Interviewer: The binder covers a patch of strands, loops and helix edges on a gamma-glutamylcyclotransferase AIG2-like domain-containing protein.

The target sequence is: MSVVTYSPEKQLVAVYGSLRPGRGNFGVNGEAKATHLFTATTKDNYDLFEYCNSFPSVSLKHSDSGTPVVVDIFETTRSGLEGAYDRLEGYDKENPEDSFYNRTEIPIMLATGDIVMAWIYHIDEITGKRVEHGDWSRHMEEMGRTY

The starting minibinder, 94 residues long, is: GPKRRTPSEDAIAQDLGNESSRLLDEYAARAKASTDLAERAAILEELARRIRAAERRALAKAKRPRVKFRARKIAQYWLDRVEGLWRVLVIHPQ

Predicted complex (target, then binder):
Amino acid sequence: MSVVTYSPEKQLVAVYGSLRPGRGNFGVNGEAKATHLFTATTKDNYDLFEYCNSFPSVSLKHSDSGTPVVVDIFETTRSGLEGAYDRLEGYDKENPEDSFYNRTEIPIMLATGDIVMAWIYHIDEITGKRVEHGDWSRHMEEMGRTY
Amino acid sequence: GPKRRTPSEDAIAQDLGNESSRLLDEYAARAKASTDLAERAAILEELARRIRAAERRALAKAKRPRVKFRARKIAQYWLDRVEGLWRVLVIHPQ
Repeated sequence: MSVVTYSPEKQLVAVYGSLRPGRGNFGVNGEAKATHLFTATTKDNYDLFEYCNSFPSVSLKHSDSGTPVVVDIFETTRSGLEGAYDRLEGYDKENPEDSFYNRTEIPIMLATGDIVMAWIYHIDEITGKRVEHGDWSRHMEEMGRTY
Repeated sequence: GPKRRTPSEDAIAQDLGNESSRLLDEYAARAKASTDLAERAAILEELARRIRAAERRALAKAKRPRVKFRARKIAQYWLDRVEGLWRVLVIHPQ
């Protein structure tokens, strides 16, 4: 098992909700000039939940009920990360305490068993139903929602 | 310092999210059941009005800036989904 360290010019973003292929904000990846690499899961278990019965969030706090979260990995630059992605998610790196989502690099498990580090946007305060299987797109299909 | 108080703040944002979700599901089903494009448009316009009204009520109850911010983000999320429905059912119908 190896961990890949990325330079400032090559950033990985793990998306689990509306930025995923087929979801409503997928086009923002284009604004960030990001390239889809693959689908994977987080290495660690987290709670994926419906923030106020609305959009998804992941809590990074330790949880016995958490599960690997299904993510799509996008490659972008520091400019794309701090531009389009930070704007969408309301992250201000100068004032993280006042940000809507925060972002943290976390380990992602590849099918090969290798680990890569990717940024994930998260709100740790659980305010809605957990998605017990960890897959937001599957959750939307189960609820009959196409967006 | 004292622990951040969340019960009433969570209730405002939660109520807005719950109402908006219910409205979208109801109105989307009604719009999909219609074959008349003008009727579909009218249904989706009313949906947007109902979501904006729910947002206004949430903002009127909210006292703290962070709660107001959450309400605005939740409402915008659902309005974006209404826009998606508009594209599929009115602009580019099957």

How are candidates compared?

Designer: Structures and outcomes alike are computed predictions, with nothing measured in a lab. Each candidate edits the template, meaning the best binder so far, and is judged against it.

Interviewer: What does Arg4→Pro do?

Designer: It performs about the same in silico, so the template stays. Neither arginine nor proline at this binder loop position holds a lasting contact with the target.

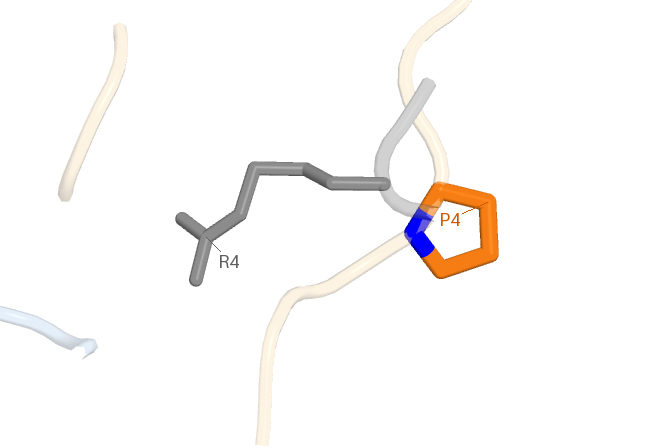
Arg4→Pro, with the old binder laid onto the new pose, shows the old side chain in gray and the new in orange; target residues, blue in close-ups, are too distant to appear. Each close-up shows one of several predicted models, with close polar atoms joined by dashes; the text follows the consensus of the predictions, so the two can differ.

Interviewer: And Arg70→Tyr, in helix 3?

Designer: That candidate is predicted to bind more weakly. Arginine hydrogen-bonds to target Tyr51 and forms a salt bridge with target Glu125. Tyrosine trades both for packing against target Phe100, and binder Arg81 loses a hydrogen bond too. The ring probably cannot repay the lost polar pairings.

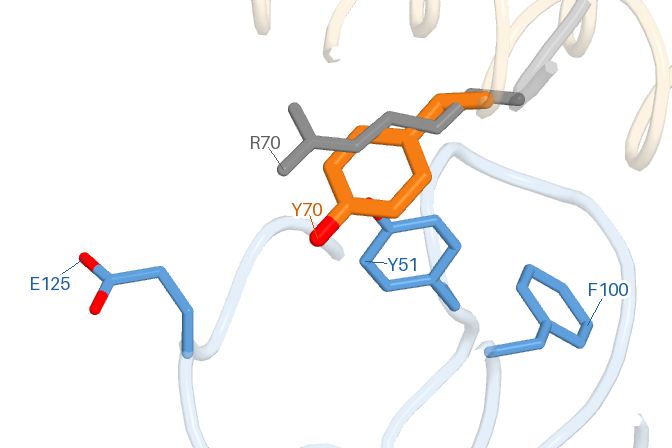
Arg70→Tyr is shown with target Tyr51, Phe100 and Glu125.

Interviewer: How does Gly17→Tyr fare in helix 1?

Designer: It underperforms in silico by a wide margin. Glycine just grazes target Cys52, Asn53 and Ser54, and with tyrosine the binder cannot be placed reliably. My inference is that the helix lies too close to the target to fit a ring.

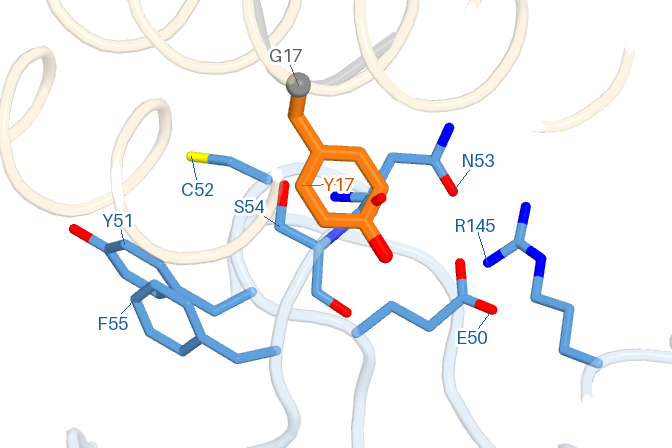
Gly17→Tyr is laid onto the earlier pose, near target residues including Cys52, Asn53 and Ser54.

Interviewer: What about Ala13→Ile, a turn earlier?

Designer: Predicted binding is weaker. Alanine only brushes target Cys52, whereas isoleucine packs against it, and binder Arg66 gains a salt bridge to target Asp98. Those gains do not explain the decline.

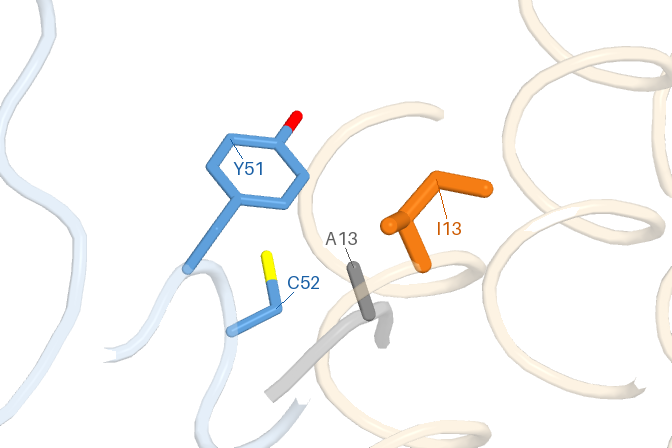
Ala13→Ile appears beside target Tyr51 and Cys52.

Interviewer: And Ser21→Asp, on the same helix?

Designer: This candidate underperforms in silico. Serine hydrogen-bonds to target Arg145, while aspartate bonds to target Asn53 instead. Binder Asp25 also loses its salt bridge with that arginine, and binder Trp78 its packing on target Ser54. An acid near arginine looks attractive, but here it seems to disturb an existing network.

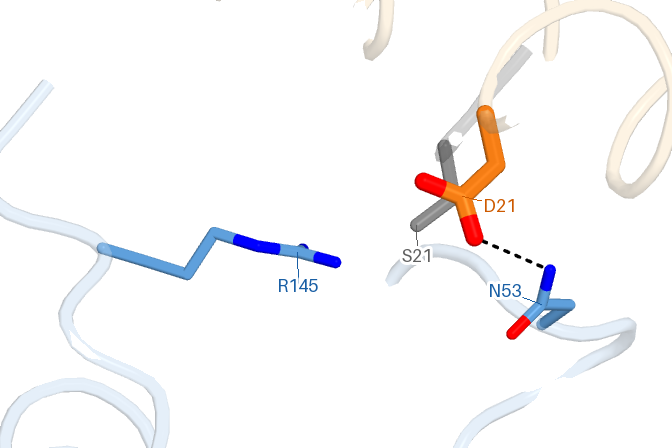
Ser21→Asp is drawn with target Asn53 and Arg145.

Interviewer: What happens with Trp78→Asn in helix 3?

Designer: It is predicted to bind more weakly. Both side chains hydrogen-bond to target Ser54, but only tryptophan also packs against it. Binder Arg70 gains packing on target Tyr51, apparently too little to replace the broad indole ring.

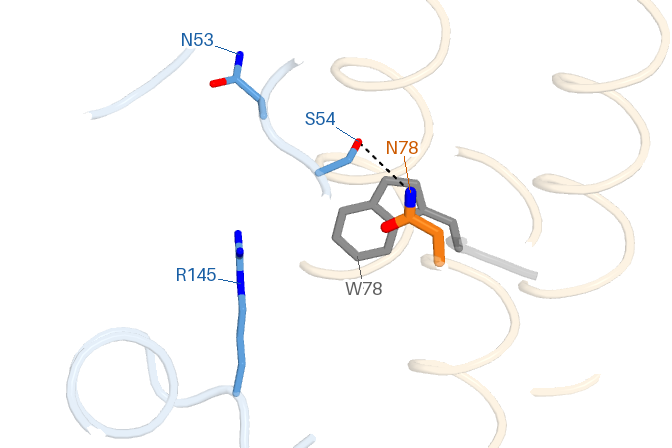
Trp78→Asn is shown with target Asn53, Ser54 and Arg145.

Interviewer: And Arg81→Phe, a turn further along?

Designer: It outperforms the template in silico and takes its place. Arginine packs against target Tyr147 and hydrogen-bonds to its backbone. Phenylalanine gives up that bond but rests against target Met140, Arg145 and Tyr147, while binder Arg70 adds packing on target Tyr51. A neutral ring plausibly suits this surface of methionine, tyrosine and arginine better than another positive charge does.

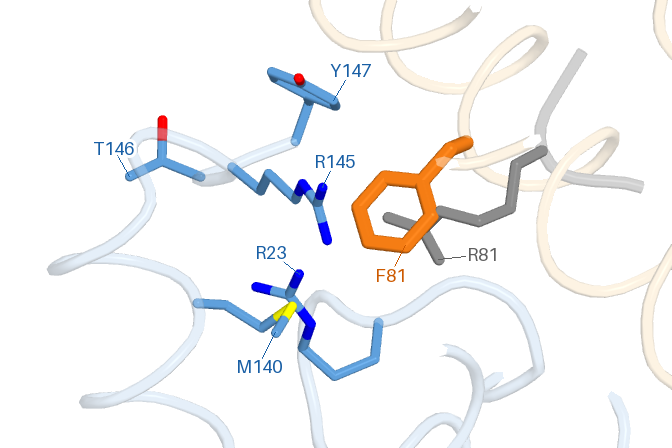
Arg81→Phe appears with target Arg23, Met140, Arg145, Thr146 and Tyr147.

Interviewer: With Phe81 carried forward, what does Gly17→Ala do?

Designer: Binding is predicted to be far weaker. Glycine's light touch on target Cys52 through Ser54 gives way to an uncertain placement of the binder, as with tyrosine. Even a methyl group seems too much here.

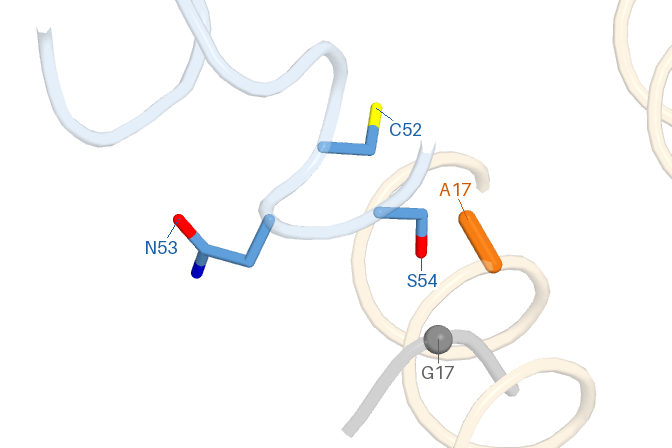
Gly17→Ala is drawn beside target Cys52, Asn53 and Ser54.

Interviewer: How about Asp80→His in helix 3?

Designer: It underperforms in silico. Aspartate has no stable target partner, while histidine leans on target Tyr147. Elsewhere, binder Ala13 loses the packing on target Cys52 that it has in this template. That trade may be unfavorable, though the contacts leave the cause unclear.

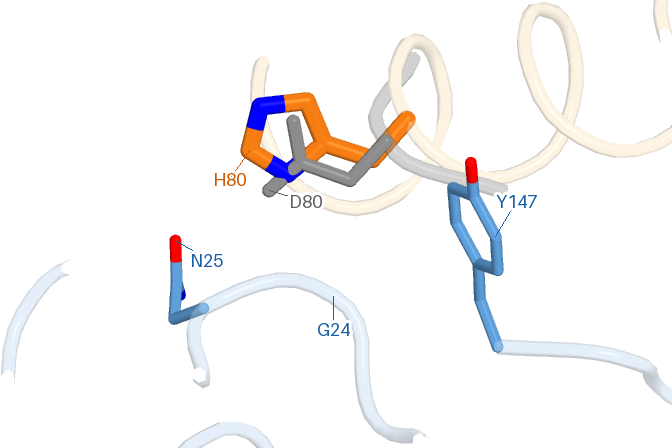
Asp80→His is shown with target Gly24, Asn25 and Tyr147.

Interviewer: And Lys32→Arg in helix 1?

Designer: Weaker binding is predicted. Lysine skims target Gly144 and Tyr147, and arginine keeps the charge but makes no persistent contact. So small a change hardly accounts for the result.

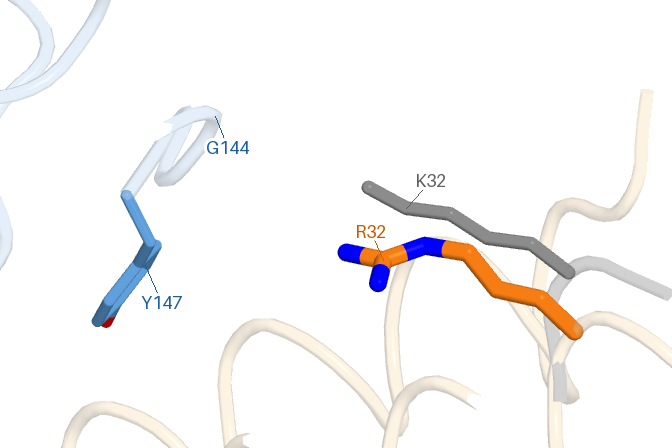
Lys32→Arg appears with target Gly144 and Tyr147.

Interviewer: What comes of Tyr77→Gln in helix 3?

Designer: The candidate underperforms severely in silico. Tyrosine lies against target Ser54 and Phe55, and glutamine keeps only the latter. The binder shifts: its Ile74 gains packing on target Tyr51, while its Arg70 and Trp78 lose packing on target Tyr51 and Arg145, respectively. The ring probably helps seat the whole helix.

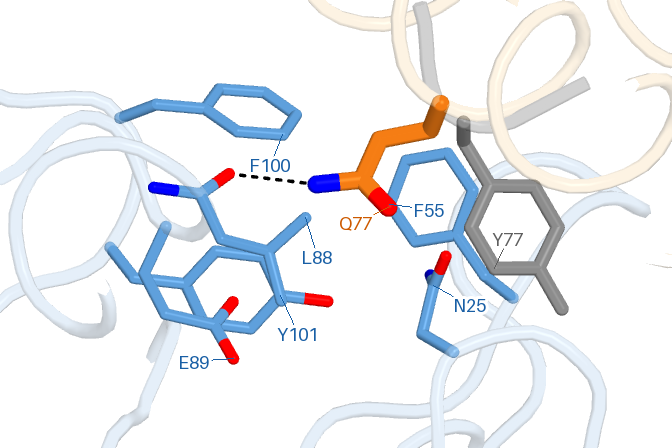
Tyr77→Gln, with the old binder laid onto the new pose, is shown near target residues including Phe55, Leu88 and Phe100.

Interviewer: And Ala13→Leu?

Designer: It is predicted to bind more tightly and becomes the template. Alanine packs against target Cys52, whereas leucine lightly touches target Tyr51 and Cys52, and binder Arg70 loses its packing on that tyrosine. These contacts do not explain the gain. Leucine suits helices better than beta-branched isoleucine, which might separate the two, although their templates also differ.

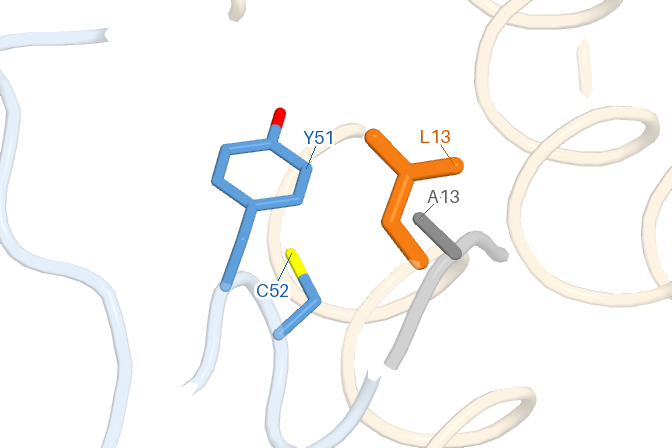
Ala13→Leu is drawn with target Tyr51 and Cys52.

Interviewer: What does Arg5→Pro do in the binder's opening loop?

Designer: It outperforms in silico and is carried forward with Leu13 and Phe81. Arginine brushes target Tyr51, Glu125 and Thr127, and proline only Tyr51. Binder Asn18 also gains packing on target Asn53. Proline restricts the backbone, so it may help by steadying the loop.

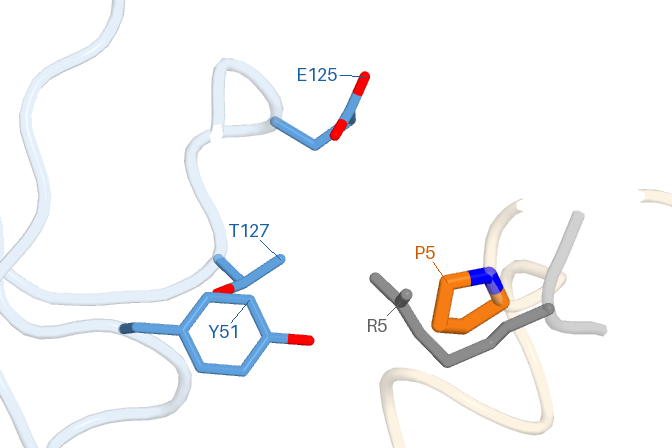
Arg5→Pro appears with target Tyr51, Glu125 and Thr127.

Interviewer: How does Arg4→Pro fare on this template?

Designer: Here it is predicted to bind more weakly. Binder Arg4 now packs against target Glu125 and forms a salt bridge with it. Proline keeps only the packing, though binder Arg66 gains a hydrogen bond to the backbone of target Glu97. The edit is probably neutral on the starting binder because there is no bridge there to lose.

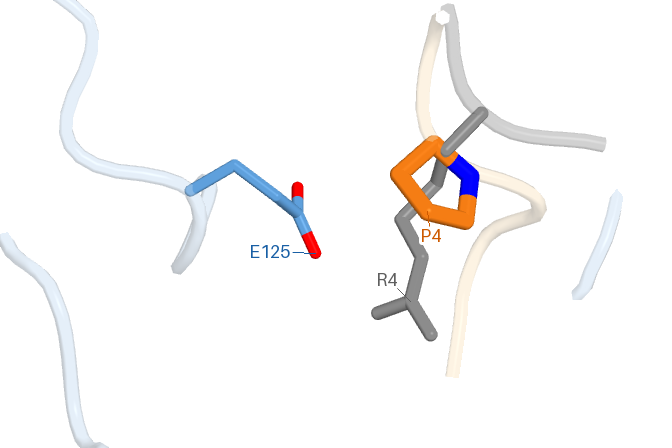
Arg4→Pro is shown beside target Glu125.

Interviewer: And Val88→Arg in helix 3?

Designer: Predicted binding is essentially unchanged, and the template stays. Valine's faint contact with target Tyr147 is replaced by a hydrogen bond from arginine to target Thr146, apparently an even exchange.

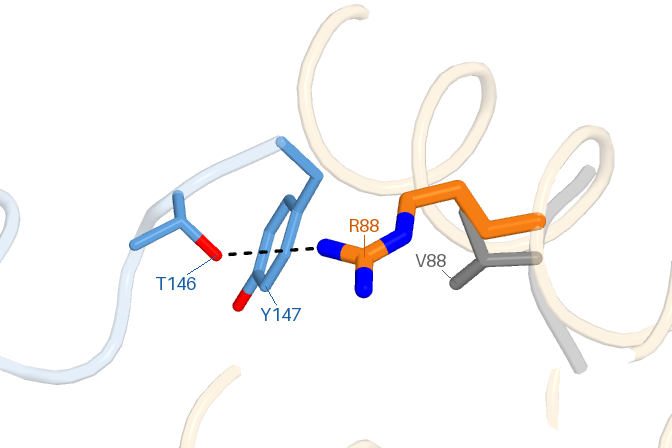
Val88→Arg is drawn with target Thr146 and Tyr147.

Interviewer: Which candidate ranks highest overall?

Designer: The one carrying Arg5→Pro + Ala13→Leu + Arg81→Phe. It far outperforms the starting binder in silico, and its interface is predicted with confidence.

Its sequence is: GPKRPTPSEDAILQDLGNESSRLLDEYAARAKASTDLAERAAILEELARRIRAAERRALAKAKRPRVKFRARKIAQYWLDFVEGLWRVLVIHPQ

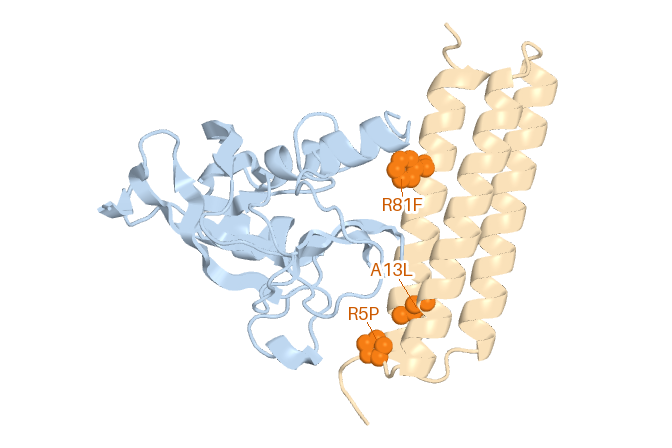
The whole complex shows the target in pale blue and the binder in pale orange, with Arg5→Pro + Ala13→Leu + Arg81→Phe as orange spheres.

Interviewer: What does this target want from a binder?

Designer: The predictions favor an aromatic face on binder helix 3: Tyr77 against target Ser54 and Phe55, Trp78 against target Ser54 and Arg145, and Phe81 against target Arg145 and Tyr147. On binder helix 1, they favor glycine at 17, leucine at 13 beside target Cys52, and Ser21 and Asp25 paired with target Arg145. They also prefer binder Pro5, with binder Arg4 reaching target Glu125 and binder Arg70 bonding to target Tyr51.

They most strongly disfavor adding bulk at binder position 17 or replacing the ring at 77 with glutamine. Isoleucine at 13, aspartate at 21, arginine at 32, tyrosine at 70, asparagine at 78 and histidine at 80 also weaken predicted binding, even though several of them make new contacts.